# Mutating a minibinder against a Gallibacterium DUF4431 protein

Target, a DUF4431 domain-containing protein from Gallibacterium: MKKILFTILGISLLGLTYSAQAAKPYVYDVDKITLKGIIKIENDYAYMYLDKSIDVVPQAGDDLYKPAKNVKRMQVVNVNRKPGEKTPTGCQIVKGSLFGAHTAHHKTPVLVWAESFEKCK

Starting minibinder, 72 residues: FEHVDTVAVAERGNPTEEEILIQLEFNRLLLAKFKKMLAAAGGTNPYFLWRVRETEEEIEDLEKALAKVRAQ

A model of the two together, with the target as the first chain:
Amino acid sequence: MKKILFTILGISLLGLTYSAQAAKPYVYDVDKITLKGIIKIENDYAYMYLDKSIDVVPQAGDDLYKPAKNVKRMQVVNVNRKPGEKTPTGCQIVKGSLFGAHTAHHKTPVLVWAESFEKCK
Amino acid sequence: FEHVDTVAVAERGNPTEEEILIQLEFNRLLLAKFKKMLAAAGGTNPYFLWRVRETEEEIEDLEKALAKVRAQ
Repeated sequence: MKKILFTILGISLLGLTYSAQAAKPYVYDVDKITLKGIIKIENDYAYMYLDKSIDVVPQAGDDLYKPAKNVKRMQVVNVNRKPGEKTPTGCQIVKGSLFGAHTAHHKTPVLVWAESFEKCK
Repeated sequence: FEHVDTVAVAERGNPTEEEILIQLEFNRLLLAKFKKMLAAAGGTNPYFLWRVRETEEEIEDLEKALAKVRAQ
């Protein structure tokens, strides 16, 4: 935070780069996540638009997945969905796991395996 | 209604044999990874159980697609 005061010439912009400190990335498969966003149904798939973008990385030594940066939109897999049950829409807090696309059914590079949904306050 | 479904929409293009083989190799490596992770978690972790099953189903679908392309 200090040392952001660069010289006269527009260096205050460099101070903004310090304030944009990257959040810690989530790890595919192993992190249990809690994320907030808006769930919408688009072309028969559920998508979550996160309040804040995230970064997602593979476990150390895993070269099967690629890192994903600035993830804002993820397909939602509703694992507890019963026949006839609709995936909740609107503002939701989702708990689950993150995984990478590997089938034709996966429409975003990162997906959320959604174990639970809670409406936002 | 029950129109919203997790059942995926199939590929709309005609995948080549090469594309199918690349996806098979990738999914077989994923399956081996998730079987190992499932075993390390005691064999009952619901996420890794689901990932194993989903990956097995994709491999089965890819094997059917491969047989179809090879029969052309």

The site combined a strand surface bearing target V77, S97, F99 and W113 with loops carrying acidic D29 and D62, along with L64, Y65, H102 and T103. Binder helix 2 lay against the loops, while helix 3 reached both loops and strands.

All structures and binding outcomes here were computed, not measured. Each variant was compared with the reference, the best design up to that point.

## 1. F1V

Binder F1, in the N-terminal loop, had no steady target contact. Valine left predicted binding about the same. It only grazed target K66, and the starting design remained the reference.

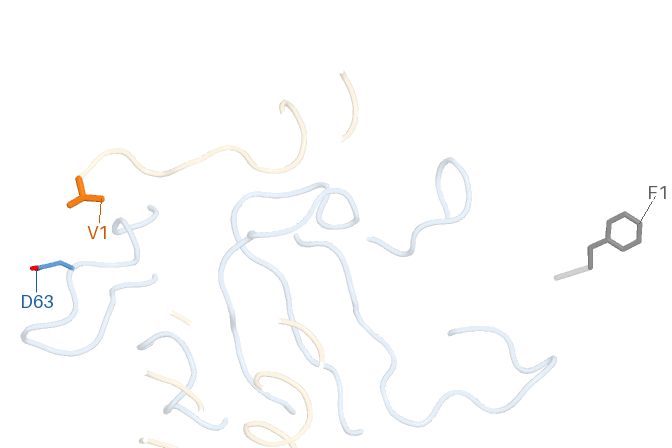
F1V near target D63, with the old binder overlaid on the new pose: old side chain gray, new orange, target blue. Throughout, dashed lines are the polar contacts of just the one model drawn; only those that persist from model to model count as bonds in the text.

## 2. F1Y

Tyrosine added a hydroxyl to the same unengaged binder ring. The variant was level with the reference by the score. Y1 found no lasting partner either, so F1 stayed.

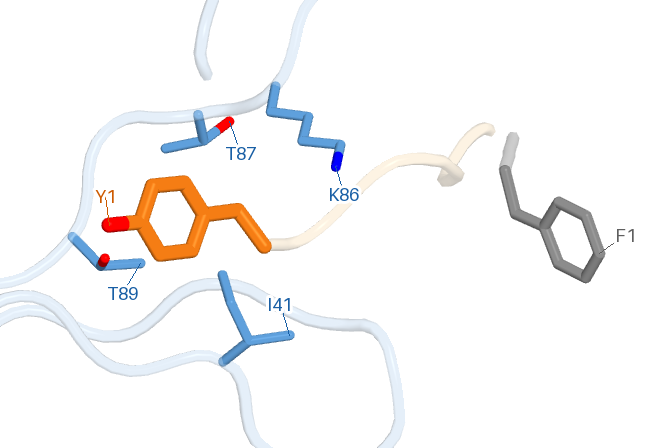
F1Y with target I41, K86, T87 and T89, the old binder overlaid on the new pose.

## 3. D5N

This mutation removed the charge from binder D5, a loop residue without a regular target partner. Predicted stability hardly moved. N5 was equally unengaged and was not kept.

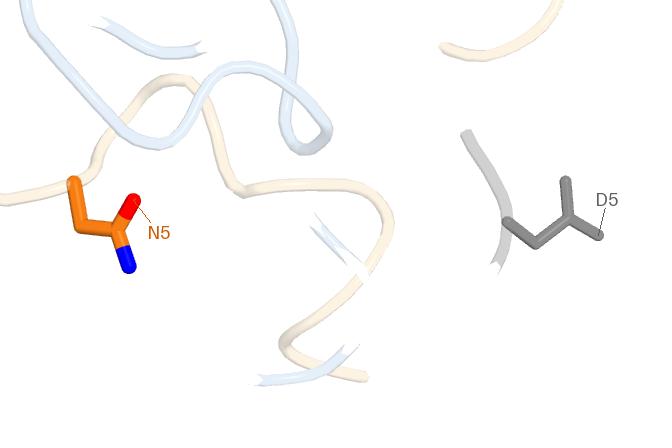
D5N, the old binder overlaid on the new pose, with no target residue close enough to draw.

## 4. V9A

Binder V9, in helix 1, made no consistent contact and was trimmed to alanine. This was predicted neither to boost nor to diminish binding. A9 also stayed clear of the target, and valine was retained.

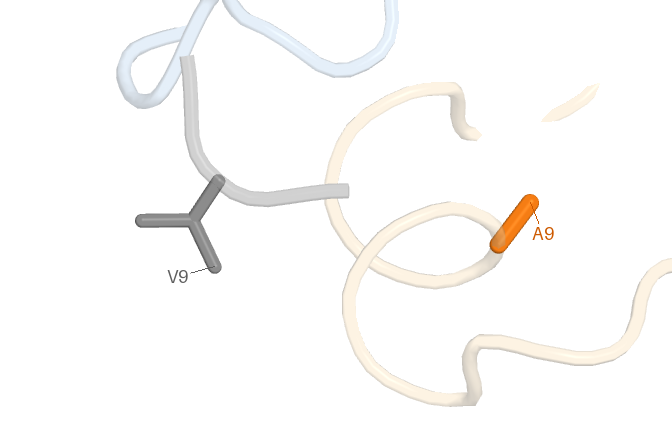
V9A, the old binder overlaid on the new pose, with no target residue nearby.

## 5. F34L

In helix 2, binder F34 rested against target D29. Replacing it with leucine was predicted to stabilize the complex, and this variant became the reference.

L34 only brushed D29, but binder M37 and F48 now packed there, and binder Y47 reached target F99. Binder L30 lost its packing against target Y65, as did binder E54 against target H102. The smaller side chain may have let its neighbors settle around the aspartate.

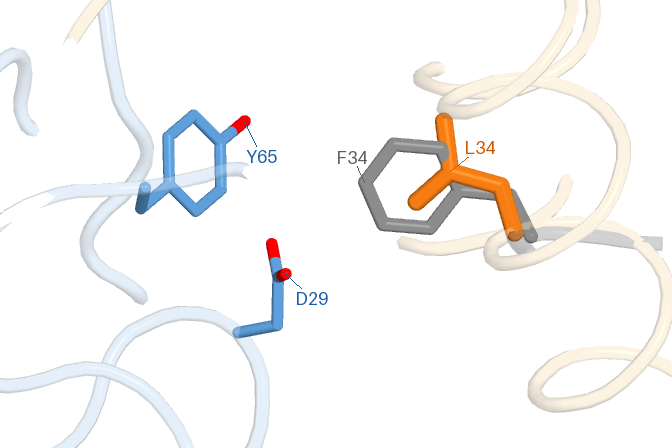
F34L beside target D29 and Y65.

## 6. Y47I

Binder Y47, in helix 3, hydrogen-bonded to target D29 and lay against D29, S97, F99 and W113. Isoleucine was predicted to diminish binding sharply.

I47 touched only target E115. The pose shifted, binder W50 left target V77 and F99, and binder E54 lost its hydrogen bond to target H102. A short, branched side chain probably could replace neither the ring's broad surface nor the hydroxyl's reach.

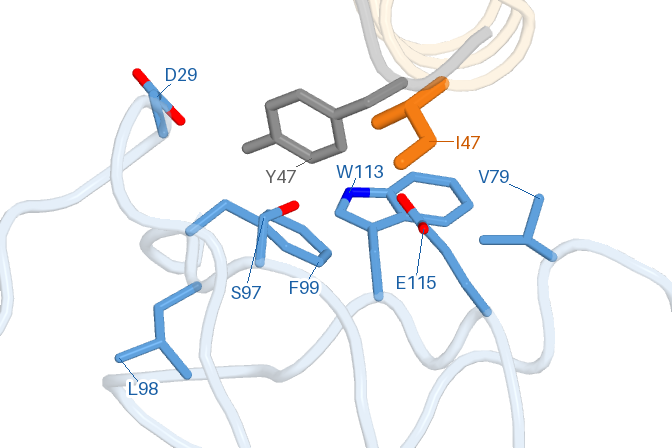
Y47I among target D29, S97, F99, W113 and E115.

## 7. E2A

Binder E2, another loop residue lacking steady contact, became alanine. By the score, little changed. A2 did not engage the target either, suggesting that this charge mattered little, and E2 stayed.

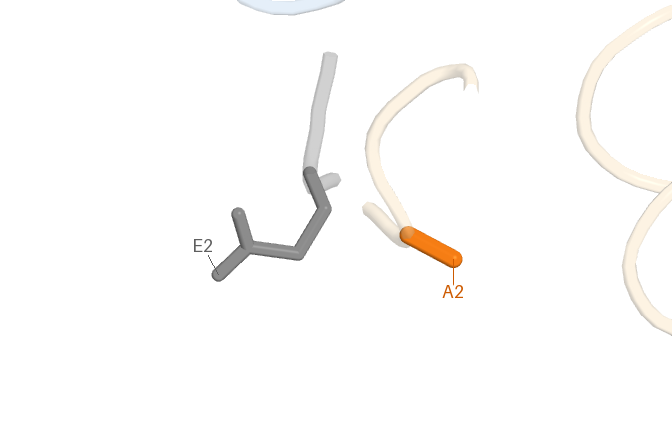
E2A, the old binder overlaid on the new pose, with no target residue in range.

## 8. Q23H

Histidine replaced binder Q23, a helix 2 residue with no persistent target partner. Predicted binding was essentially unchanged. Although the pose moved, H23 gained no stable contact and was not adopted.

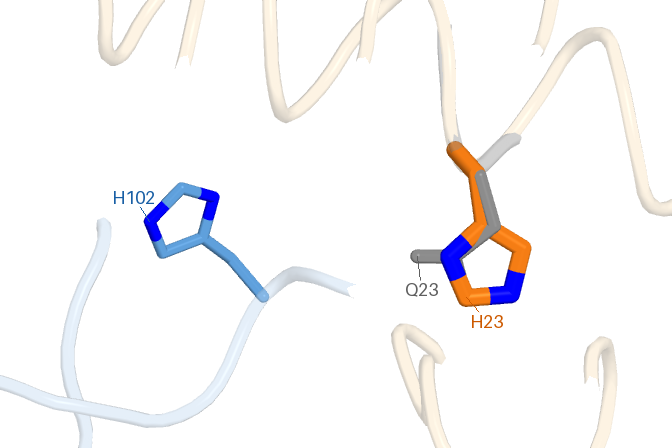
Q23H near target H102.

## 9. T55H

Binder T55, in helix 3, sat against target H102. The histidine variant was far inferior by the score.

H55 still touched H102, but in the shifted pose that target residue lost its hydrogen bond from binder N27 and its packing with binder L30. The bulkier ring likely crowded a spot where several binder residues met one histidine.

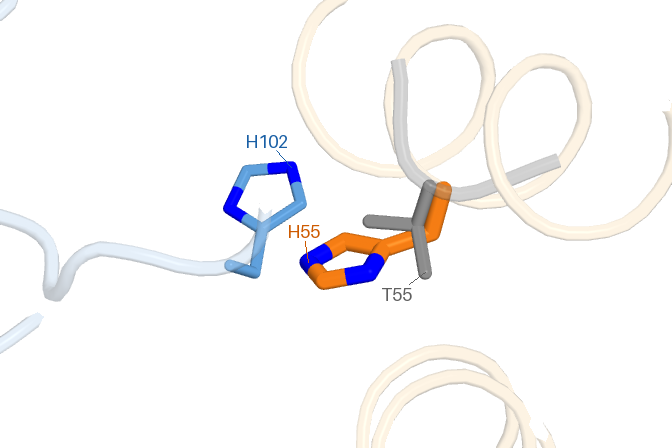
T55H against target H102.

## 10. Y47F

Phenylalanine removed just the hydroxyl through which binder Y47 bonded to target D29. This was predicted to destabilize the complex, though less severely than isoleucine.

F47 kept the packing against target D29, S97, F99 and W113, but the hydrogen bond was gone and the pose moved. Together, the two substitutions suggest that both ring and hydroxyl contributed.

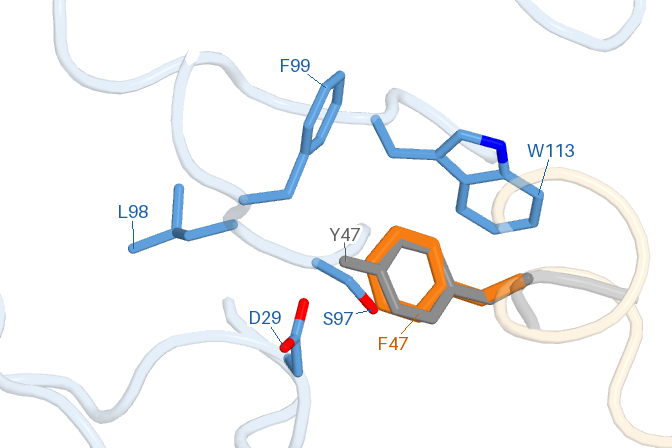
Y47F with target D29, S97, L98, F99 and W113.

## 11. L30I

Binder L30, in helix 2, contacted target L64 and H102. Its isomer isoleucine made no appreciable difference to predicted stability, so leucine stayed.

I30 kept only H102, and binder F26 also lost target L64. A hydrogen bond gained between binder R51 and target H102 may have compensated.

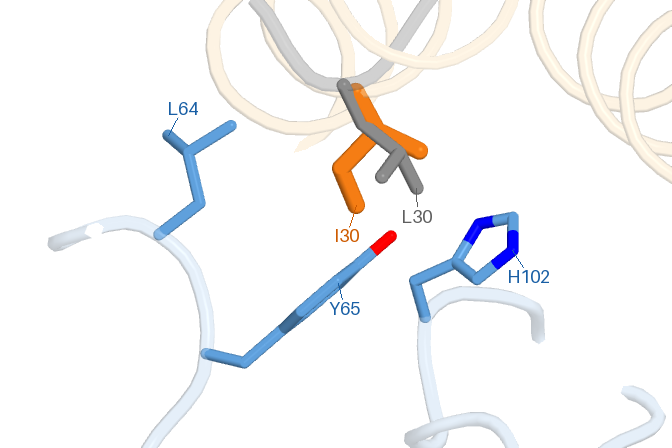
L30I near target L64, Y65 and H102.

## 12. E58L

On helix 3, binder E58 leaned against target T103. A change to leucine was predicted to diminish binding.

L58 touched both target H102 and T103, and binder P46 gained packing against target W113, so the contacts do not explain the decline. Glutamate may simply suit this polar loop better.

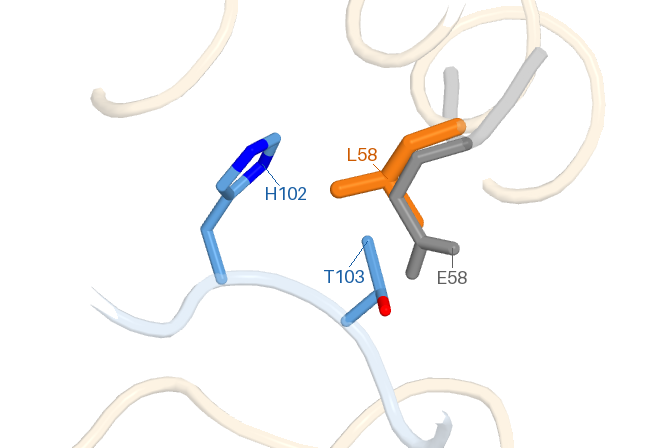
E58L beside target H102 and T103.

## 13. R51Y

Binder R51, in helix 3, formed a salt bridge with target D29, hydrogen-bonded to Y65 and touched F99. With tyrosine there, the design was inferior by the score.

Y51 kept the hydrogen bond and packed against target Y65, F99 and H102, but could not supply a positive charge for D29. The pose shifted, and some packing by binder L30, K33 and Y47 disappeared. The added aromatic contact apparently did not repay these losses.

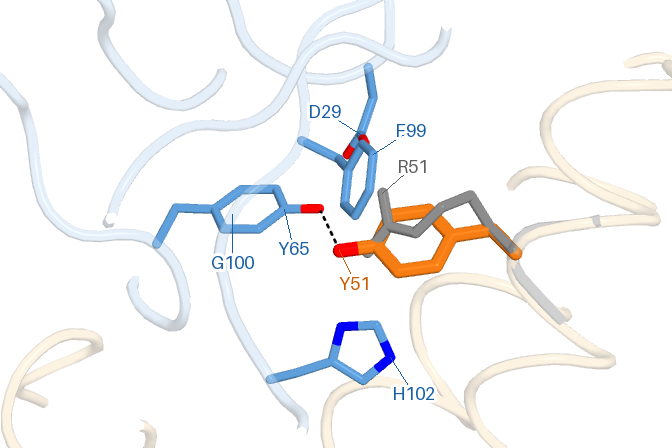
R51Y among target D29, Y65, F99, G100 and H102.

## 14. T6I

Binder T6, in helix 1, had no steady hold on the target. Isoleucine was predicted to boost binding, making F34L+T6I the reference.

I6 nestled against target A101, H102 and T103. In the shifted pose, binder H3 hydrogen-bonded to the backbone of target L64, and binder V7 met target K107 and T108. The larger, nonpolar side chain plausibly drew the N-terminal segment into the interface, outweighing some packing lost by binder K33 and Y47.

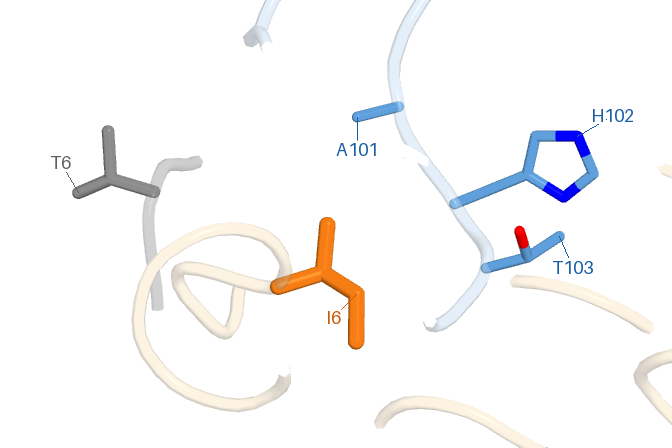
T6I with target A101, H102 and T103, the old binder overlaid on the new pose.

## 15. L30H

In this reference, binder L30 lay against target Y65 and H102. Introducing histidine was predicted to destabilize the complex.

H30 hydrogen-bonded to and packed against Y65 but left H102. Target H102 also lost its backbone hydrogen bond with binder N27 and its contact with binder T55. Since isoleucine had kept H102 and been tolerated, aliphatic packing there seems more useful than a new polar bond.

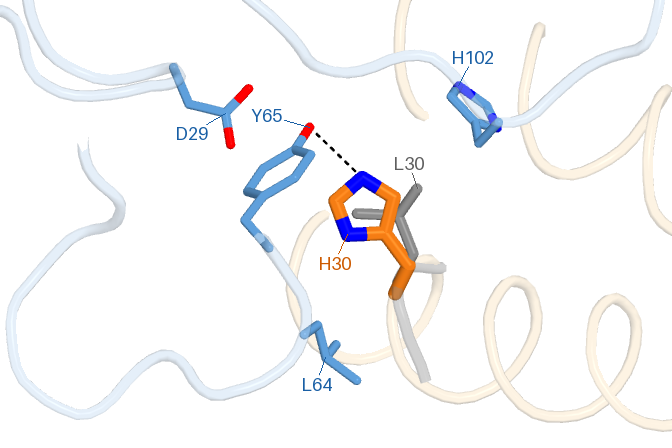
L30H with target D29, L64, Y65 and H102.

## 16. K33Q

Binder K33, in helix 2, formed salt bridges with target D29 and D62 and packed against the latter. Neutral glutamine came out about even by the score and was not carried forward.

Q33 hydrogen-bonded to target D62. That bond may have been enough, since salt bridges often add little when they compete with water.

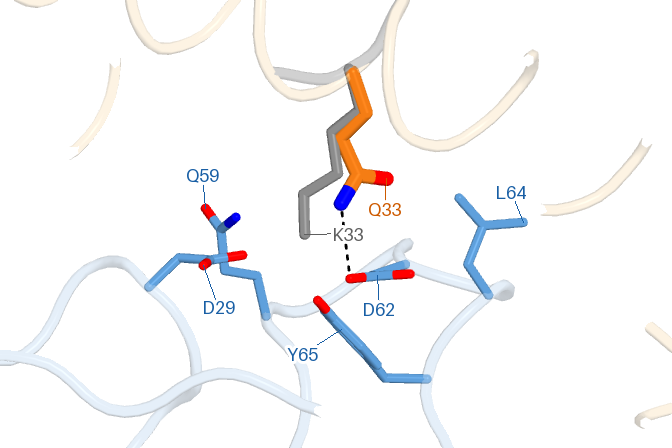
K33Q near target D29, Q59, D62, L64 and Y65.

## The final design and what the target favors

The best design carried T6I+F34L and was superior to the start by the score, with a confidently predicted interface.

Final sequence: FEHVDIVAVAERGNPTEEEILIQLEFNRLLLAKLKKMLAAAGGTNPYFLWRVRETEEEIEDLEKALAKVRAQ

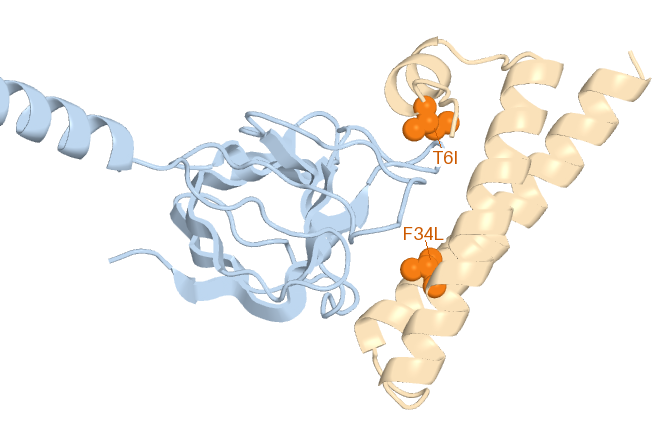
The final complex, target pale blue and binder pale orange, with the mutated I6 and L34 side chains as orange spheres.

Around target D29 and the strands, the predictions favor tyrosine at binder position 47, for its ring and hydroxyl, and arginine at 51, for its charge. Leucine is preferred to phenylalanine at nearby 34. Binder W50 covered target V77, V79, F99 and W113, although it was never varied.

Around target H102, they favor a hydrophobic isoleucine at binder position 6, an aliphatic residue at 30, compact threonine at 55 and glutamate at 58. Binder N27 and E54, also untested, supplied hydrogen bonds to that histidine.

The predictions argue against stripping binder Y47 of its ring or hydroxyl, trading R51 for tyrosine, placing histidine at 30 or 55, or putting leucine at 58. Binder position 33 tolerated a neutral hydrogen-bond donor, and the mutations tried at 1, 2, 5, 9 and 23 made little difference.